# Shaping a nanobody against a Thermodesulforhabdus DOT1 domain protein

The target, a DOT1 domain-containing protein from Thermodesulforhabdus norvegica: MLRSEEFRKIYRYYAELYKIHDEVPYRSTSVGMWAVSRPVSIYYFFQKLNLQGRRLFIDAGSGDGVVVAVASIFTNAVGIEIDPELCTLAAQAYRTLDLANASVICGNYLTLNIYYADTIYIYPDKPFDPLADLLKSKNWSGELWVYGLHFPPRGWTLRATETAGRDRLCVYAI

The starting nanobody (VHH): EVQLVESGGGVVQPGGSLRLSCVASRIISRLNTMAWYRQTPGNQRDWLATIIGGGFPLYADSVKGRFTVSRDNAKNTVYLQMNSLRPEDTALYYCRDDPNQYWGQGTLVTVSS

Co-folded model of the target and the binder:
């Protein structure tokens, strides 16, 4: 199956889950605001940043699992989510879509050894200094991919910013 | 609903080895994430190891290099090979079906001289 076909299956699943049939930019869901354009932008960013050349992608705070689902098209992708209801929702999506490379761990990413990943992704709604400082203390050598511009990690080097419309994905290294 | 049964615990001398098994009541898809935890009295359960889809393992720093997690999907079983055991490894060991949050009843490991 082509990557574009696999992406369309994922997109349709989440769009149907949230009843997104109109051309509105955002939709309120049981897990917060779900932006219609975000999965498309994520797919574009992951192609642009050569995610298929990476070994292990971890989404820190993976929510409903859509980012992990998209990442799984390219490489081994793991979501870490503390909310057990969101973990169940994500696991159900991966099973229904038969995504062999997608997984979710229900737990706190600060207590799990996520340093095996060469790519860690976060979509922060607040400063995430505990994670950023932990990765620095372990001399982690991967890339930190931060969605949006609002919460840059202190003391990390900005390597690139990818843009799709209003969406941004910032790439940091220590 | 999945029921998980751990086994293989026992008493061992420091430096010894044990192999724990976790058998599930239903077929565990290779997509499910399975984990091992341990608990000492009065403390929270500590994460030790996770085996994710495709068989990729993750380990806590305290056990990396000494413990190995693996799975045999045909036998519906997850394993924890524990080598170079220390007295501080004495605990009740649990497996977990991580995304669905089912726990086993635990198997006791005692490391004492």
């Amino acid at each position: 199956m082509l990557r574009s076909e696999e992406f369309r299956k994922i997109y349709r699943y989440y769009a149907e889950l949230y009843k997104i049939h109109d051309e509105v930019p955002y939709r309120s869901t049981s897990v917060g605001m779900w932006a219609v354009s975000r999965p498309v932008s994520i797919y574009y960013f992951f192609q642009k940043l050569n995610l298929q050349g990476r070994r292990l992608f971890i989404d820190a705070g993976s929510g409903d699992g859509v980012v992990v689902a998209v990442a799984s098209i390219f490489t081994n992708a793991v979501g870490i989510e503390i909310d057990p209801e969101l973990c169940t929702l994500a696991a159900q999506a991966y099973r229904t879509l038969d995504l062999a490379n997608a997984s979710v761990i229900c737990g706190n990413y600060l207590t799990l050894n996520i340093y095996y990943a060469d790519t860690i992704y976060i979509y922060p709604d607040k400063p995430f200094d505990p994670l950023a400082d932990l990765l620095k203390s372990k001399n982690w050598s991967g890339e930190l991919w931060v969605y949006g511009l609002h919460f840059p990690p202190r003391g990390w080097t900005l390597r690139a910013t990818e843009t799709a419309g209003r969406d941004r994905l910032c790439v940091y290294a220590i | 609903e999945v029921q998980l049964v751990e086994s293989g615990g026992g008493v061992v001398q420091p430096g010894g080895s044990l192999r724990l098994s976790c058998v599930a009541s239903r077929i565990i898809s290779r997509l499910n994430t399975m984990a091992w935890y341990r608990q000492t009295p009065g403390n929270q359960r500590d994460w030790l190891a996770t085996i994710i889809g495709g068989g990729f393992p993750l380990y806590a720093d305290s056990v990396k290099g000494r413990f190995t997690v693996s799975r045999d999907n045909a036998k519906n079983t997850v394993y924890l090979q524990m080598n170079s055991l220390r007295p501080e490894d004495t605990a009740l060991y649990y497996c977990r079906d991580d995304p669905n949050q089912y726990w086993g009843q635990g198997t006791l490991v005692t490391v004492s001289s």

The site centred on the target's strand from Ala102 to Ile105, with a helix carrying Thr88, Ala91 and Arg95 on one side, and strand residues Leu56, Asn76 and Val78 on the other. Target loops around Ala100 and Asn113 completed the surface. The nanobody began with CDR1 and CDR2 at the central strand, CDR3 reaching toward the helix, and its framework against the Asn113 loop.

All structures and outcomes here come from computer prediction, and none was measured. Numbering runs sequentially along each chain, without an antibody scheme, and residues are the nanobody's unless labelled as the target's.

## 1. Leu31 to Ile, Thr33 to Tyr, Asp98 to Ser

This variant came out far behind the starting design in the prediction. Originally, Leu31 lay against target Leu99 and Ala100, Thr33 hydrogen bonded to the backbone of target Val104, and Asp98 touched target Ile105. The variant could not be placed reliably. A tyrosine ring may have crowded the strand, but any of the mutations could have been responsible.

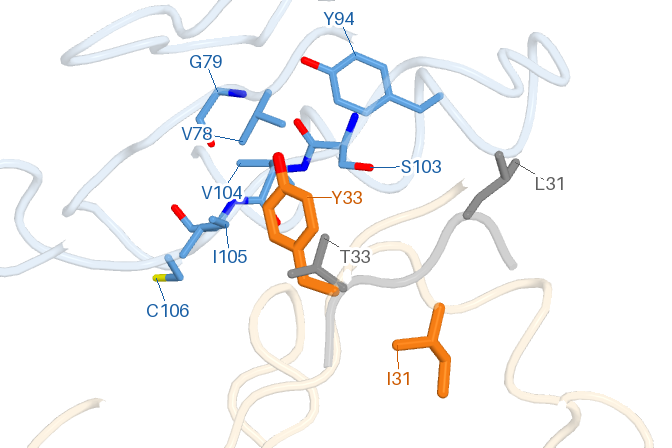
Thr33 to Tyr and Leu31 to Ile near target Ser103 to Cys106, with old side chains gray, new ones orange and target residues blue. Here and below, any dashes link polar atoms that lie close in one sampled model; the description keeps to bonds found in a majority of the models.

## 2. Thr33 to Ile, Pro57 to Lys, Pro99 to Val

These mutations ranked far worse than the start, with no dependable binding geometry. Isoleucine lacks the hydroxyl that Thr33 offered the target backbone, and valine replaced a rigid CDR3 proline resting on target Ala91. Pro57, in CDR2, had no regular contact to lose.

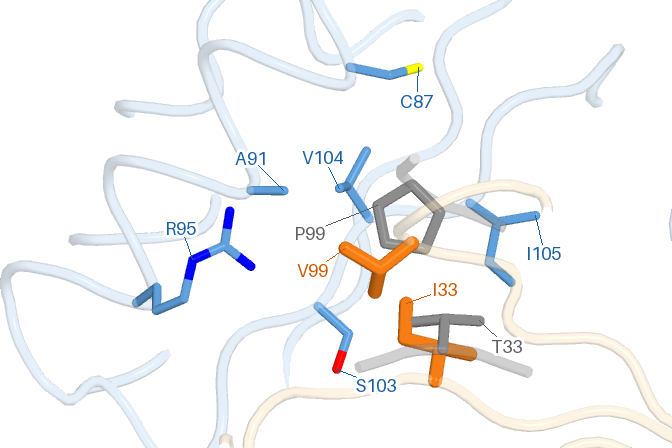
Thr33 to Ile and Pro99 to Val near target Ala91 and Val104.

## 3. Pro99 to Thr

On its own, Pro99 to Thr was predicted to diminish binding sharply. The proline had sat against target Ala91, whereas the threonine variant found no convincing position. Proline restricts the backbone, so it may have held CDR3 in a shape this design needed.

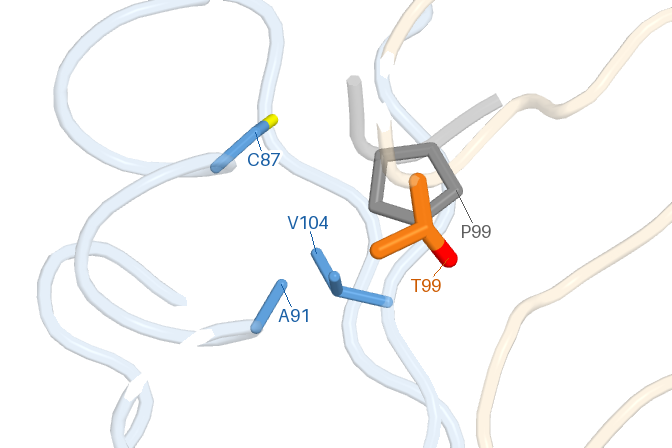
Pro99 to Thr beside target Cys87, Ala91 and Val104.

## 4. Gly54 to Asn, Pro99 to Thr

The pair ranked worse than the starting design. Gly54, in CDR2, had made no lasting contact, and the predicted complex was too uncertain to show what asparagine did there. The previous variant suggested that losing the proline was enough to explain the decline.

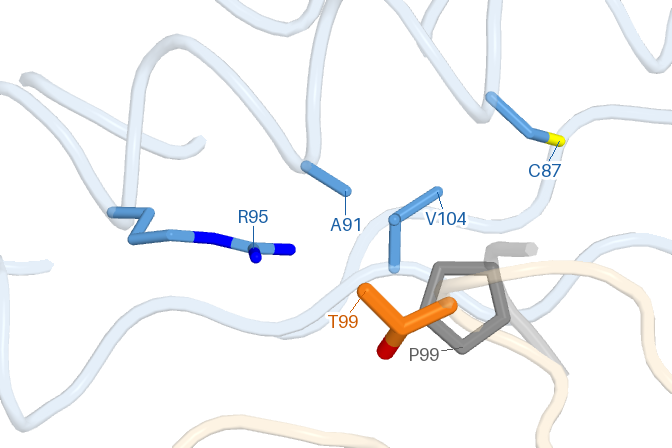
Pro99 to Thr near target Ala91 and Arg95.

## 5. Thr50 to Val, Tyr59 to Arg, Asn100 to Asp

This combination was predicted to be deleterious. Thr50 had leaned on target Ile105, the backbone of Tyr59 had hydrogen bonded to target Asn113 and Tyr116, and Asn100 had only grazed target Arg95. Without a trustworthy model of the new complex, the cause stayed unclear.

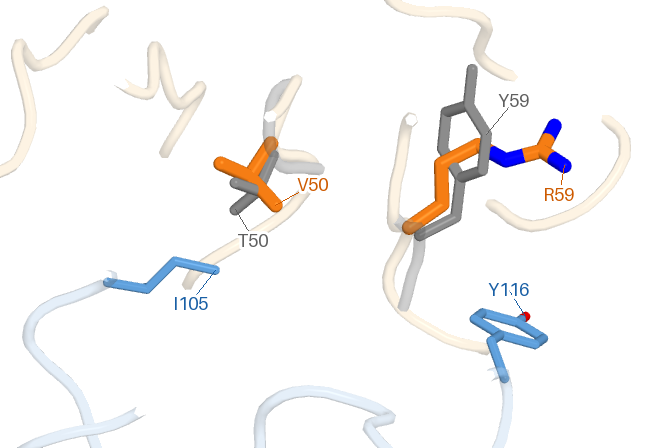
Tyr59 to Arg and Thr50 to Val near target Ile105 and Tyr116.

## 6. Tyr59 to Leu, Asp98 to Glu

The variant ranked far worse and could not be docked with confidence. Glutamate lengthened the acidic side chain beside target Ile105. Tyr59 had bonded through its backbone, which leucine shares, though its ring might have supported the local structure. The starting design remained the best so far.

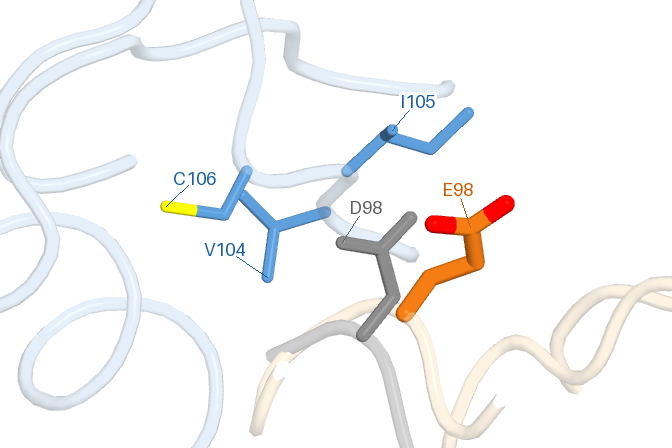
Asp98 to Glu beside target Val104, Ile105 and Cys106.

## 7. Gly54 to Asn

Alone, Gly54 to Asn came out ahead in the prediction. Where glycine had offered no consistent contact, asparagine hydrogen bonded to target Asn76. Amides can both donate and accept hydrogen bonds, making two asparagines natural partners, and this added link probably accounted for the gain. The variant became the best design so far.

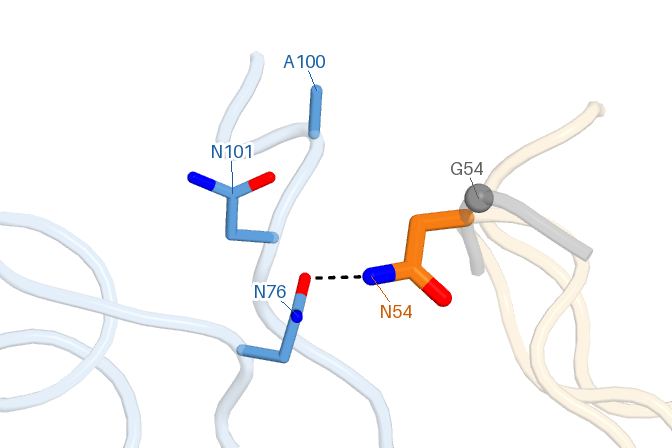
Gly54 to Asn near target Asn76, Ala100 and Asn101.

## 8. Thr33 to Ser, Ile52 to Leu

Added to Asn54, these mutations were predicted to boost binding, and both were kept. Ser33 hydrogen bonded to target Ser103, replacing threonine's bond to the target Val104 backbone. Ile52 had touched target Val78 and Ser103, while Leu52 reached target Asn76, Asn101 and Ser103.

The nanobody also shifted. Gly53 gained a backbone bond with target Ala100, Phe56 met target Asn76, and Trp47 took over from Thr50 against target Ile105, although Tyr59 and Pro99 each lost a backbone bond. Removing branching next to the backbone at both positions may have allowed this fit, but neither mutation was tested alone.

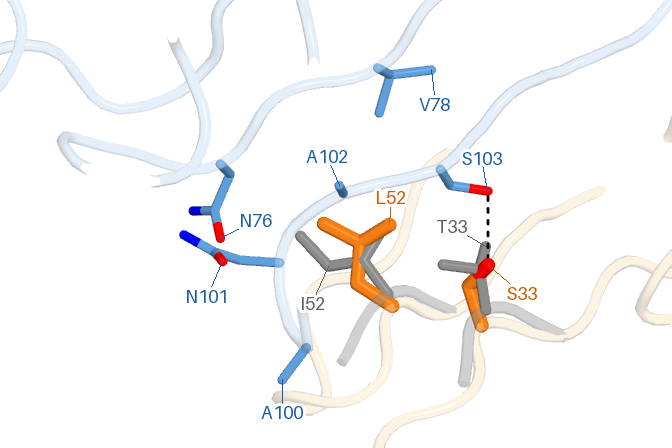
Ile52 to Leu and Thr33 to Ser near target Asn76, Val78, Asn101 and Ser103.

## 9. Leu31 to Ser, Asp98 to Gln, Pro99 to Thr

The trio ranked better and became the best design so far. Leu31 had by then lost steady contact, whereas Ser31 hydrogen bonded to target Asp98 and touched target Ala100. The nanobody's Asp98 had bonded to target Thr88; the longer, neutral Gln98 instead bonded to target Ser103 and the backbone of target Val104.

Thr99 traded proline's contact with target Cys106 for one with target Arg95, including a backbone hydrogen bond. Its neighbours Asn100 and Gln101 gained bonds to target Arg95 and Thr88, respectively. A mutation predicted to be very harmful in the starting design thus belonged to an improvement here, perhaps because CDR3 now had other anchors.

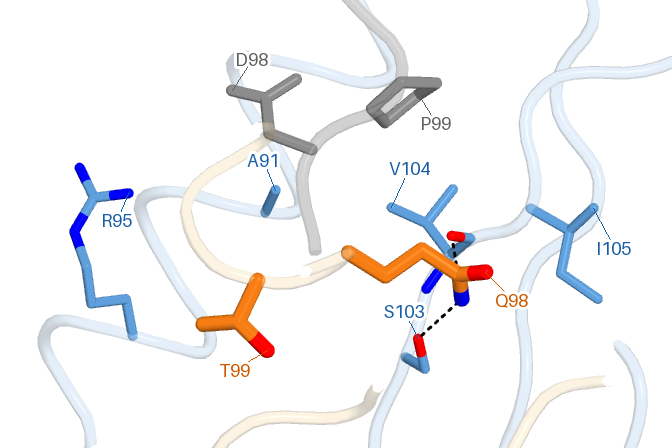
Asp98 to Gln and Pro99 to Thr near target Arg95, Ser103 and Val104.

## 10. Leu52 to Ile, Gly53 to Ala, Asn100 to Ser

This variant fell far behind the best design so far in the prediction. Ile52 exchanged target Asn76 for Val78 and Ser103. Ala53 touched target Ala100 but lacked glycine's backbone bond to it, and the shorter Ser100 no longer held target Arg95. Losing hydrogen bonds in both CDR2 and CDR3 plausibly explained the drop.

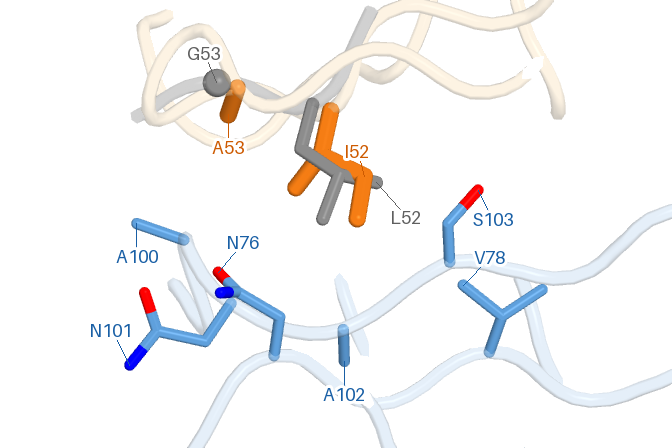
Leu52 to Ile and Gly53 to Ala near target Asn76, Val78 and Ala100.

## 11. Leu52 to Val, Asn54 to Gly, Pro57 to Lys

Together these were predicted to be neutral and were not kept. Val52 left target Asn76 and Asn101 for Val78. Gly54 gave up asparagine's bonds to target Asn76 and Ala100, and Lys57, like proline, only brushed target Tyr116. As the nanobody moved, Ser31 lost its contacts, but Ser33 bonded to the target Val104 backbone and framework Asp61 formed a salt bridge with target Lys138, possibly offsetting the losses.

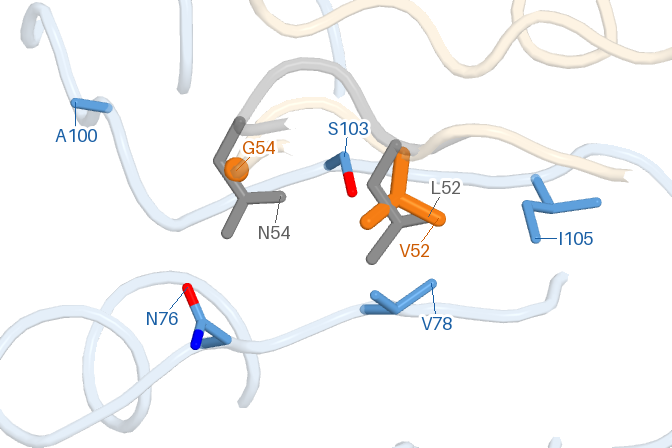
Leu52 to Val and Asn54 to Gly near target Asn76, Val78 and Ala100.

## 12. Thr50 to Val, Gln98 to Asp

The pair was predicted to be strongly deleterious. In a shifted complex, Val50 sat closer against target Ile105 than threonine had. Asp98 touched target Ile105 and made a backbone bond with target Cys106, but glutamine's bonds to target Ser103 and Val104 were gone, as were the Ser31 contacts. Aspartate is shorter and its charged side chain cannot donate hydrogen bonds, so it probably could not fill glutamine's role.

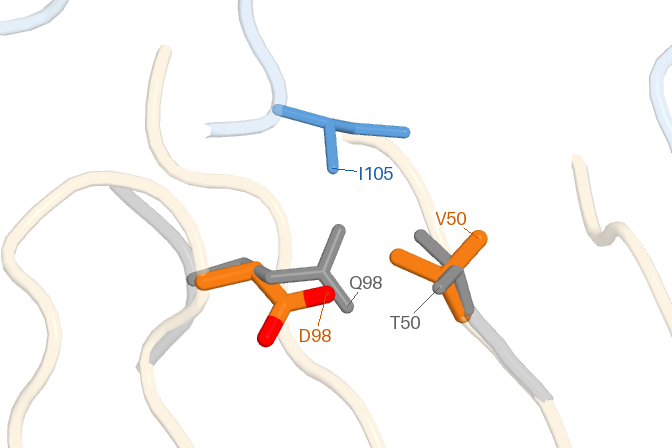
Gln98 to Asp and Thr50 to Val beside target Ile105.

## 13. Ser31 to Arg, Gly53 to Leu, Phe56 to Tyr

These larger side chains ranked far worse. Arg31 turned serine's hydrogen bond with target Asp98 into a salt bridge, but Leu53 lost the backbone bond to target Ala100. Tyr56 bonded to the target Tyr116 backbone while giving up phenylalanine's contacts with target Arg55 and Asn76. The nanobody shifted, and Leu52 lost its partners too. Bulk at position 53 may have displaced CDR2, though it was not tested separately.

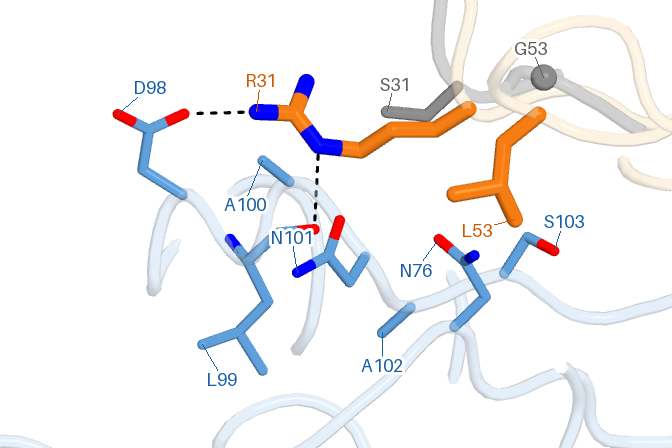
Ser31 to Arg and Gly53 to Leu near target Asp98, Leu99 and Ala100.

## 14. Ile28 to Leu, Ser33 to Thr, Gln98 to Glu

The prediction put this variant far behind and gave it no reliable placement. Ile28 had no regular target contact, but Ser33 and Gln98 had both bonded to target Ser103. Glutamate matches glutamine's length while replacing its amide with a charge, which might suit the strand poorly. The added methyl group at position 33 could also have contributed.

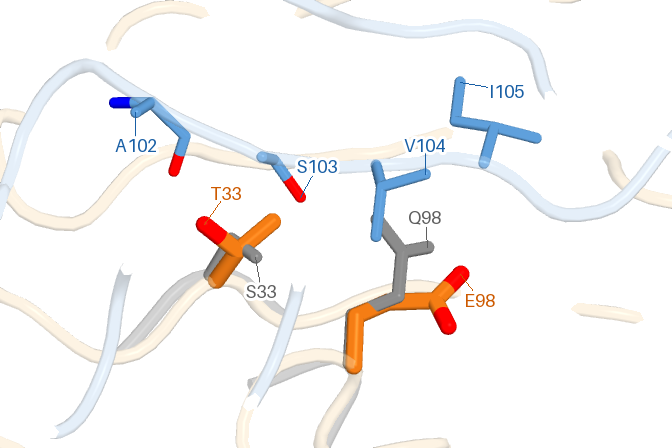
Gln98 to Glu and Ser33 to Thr beside target Ala102 to Ile105.

## 15. Asn54 to Ile

This single mutation was predicted to be harmful. Isoleucine still touched target Asn76 but lost the hydrogen bond to it, the backbone bond to target Ala100 and the contact with target Asn101. The nanobody moved and Ser31 disengaged. A branched, nonpolar side chain seemed a poor match for this polar patch.

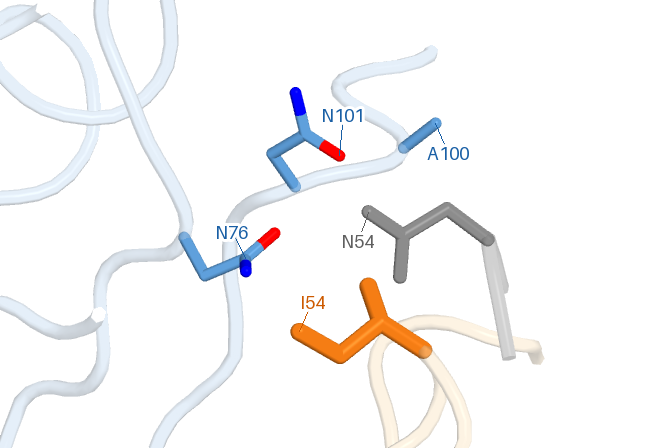
Asn54 to Ile near target Asn76, Ala100 and Asn101.

## 16. Asn54 to His, Asn100 to Asp

The two mutations ranked about level with the best design so far and were not adopted. His54 lay against target Asn76 and Asn101 without asparagine's hydrogen bonds, while Asp100 converted the bond with target Arg95 into a salt bridge. The complex shifted, releasing Ser31 but bringing Ser29 and Asn32 to target Arg95. Gains around that arginine may have balanced the losses.

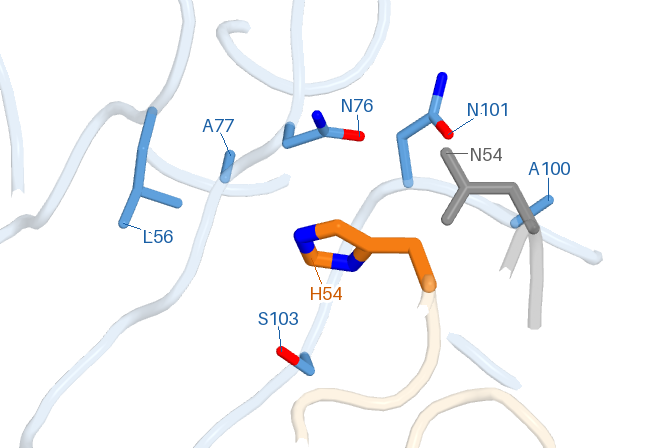
Asn54 to His near target Asn76, Ala100 and Asn101.

## 17. Thr50 to Val

By itself, Thr50 to Val was predicted to be harmless, with no gain to carry forward. Threonine had skimmed target Ile105, and the similarly shaped valine only skimmed target Ser103 and Ile105. This pointed to Gln98 to Asp as the likely cause of the decline in variant 12.

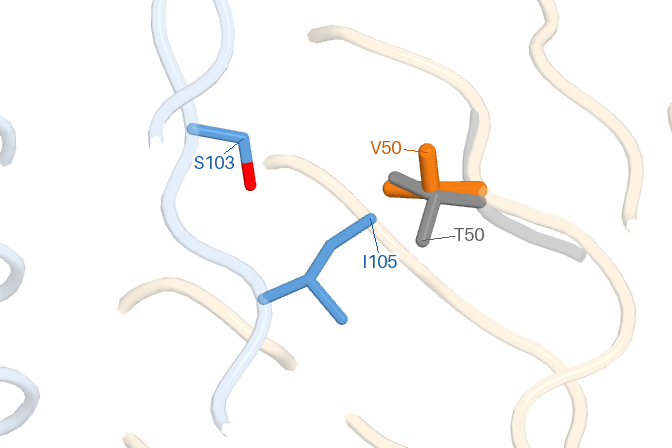
Thr50 to Val near target Ser103 and Ile105.

## 18. Asn100 to Leu

Asn100 to Leu ranked worse. Leucine could not replace the hydrogen bond to target Arg95 and made only glancing contact with target Thr88. The nanobody shifted and Ser31 again lost its contacts, suggesting that a polar link to the arginine helped hold the arrangement.

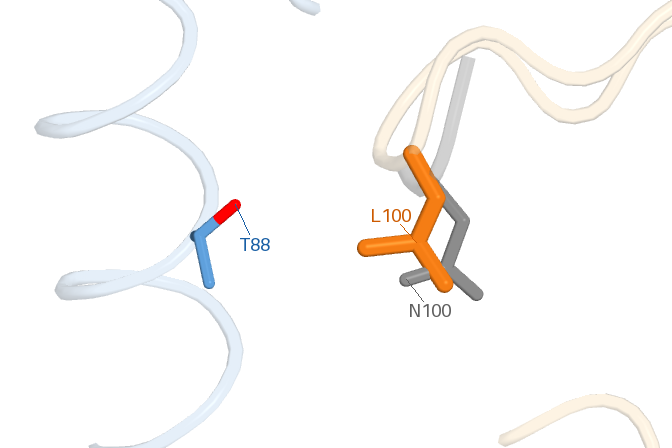
Asn100 to Leu beside target Thr88.

## The final design and what the target wants

Variant 9 was the best overall, carrying Ser31, Ser33, Leu52, Asn54, Gln98 and Thr99. It ranked far better than the start, with moderate confidence in its predicted interface.

The final sequence: EVQLVESGGGVVQPGGSLRLSCVASRIISRSNSMAWYRQTPGNQRDWLATILGNGFPLYADSVKGRFTVSRDNAKNTVYLQMNSLRPEDTALYYCRDQTNQYWGQGTLVTVSS

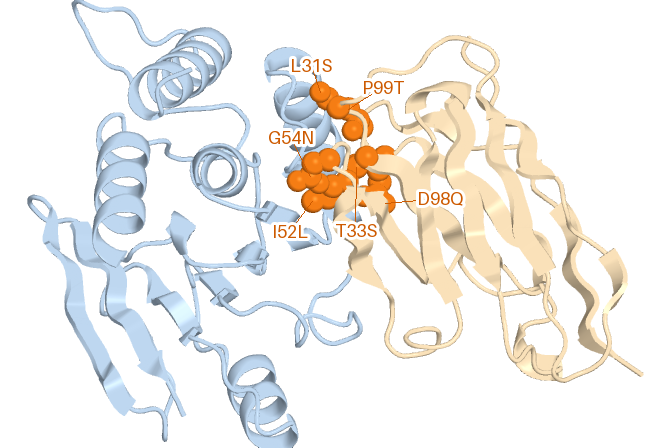
The whole final complex, with the target pale blue, the nanobody pale orange and side chains that differ from the start as orange spheres.

The predictions favored a largely polar interface. In CDR3, they preferred a long, neutral amide at position 98 for target Ser103 and Val104, and a hydrogen bond acceptor at position 100 able to reach target Arg95. Thr99 and Gln101 also held the helix, though Thr99 fared well only alongside the other mutations.

In CDR2, the favored arrangement was glycine at 53 against the target Ala100 backbone and asparagine at 54 for target Asn76, although variants with Gly54 or His54 kept pace when other positions changed too. Small hydroxyl side chains at CDR1 positions 31 and 33 met target Asp98 and Ser103. Nonpolar support came from Trp47, Leu52, Phe56 and Leu58, while position 50 accepted threonine or valine.

The clearest things to avoid, according to the predictions, were Ile54, Leu100 and a return to an acid at 98. Enlarging Gly53, putting bulk at 33 and replacing Tyr59 also accompanied poorer rankings, but only in combinations, so those cautions are less certain.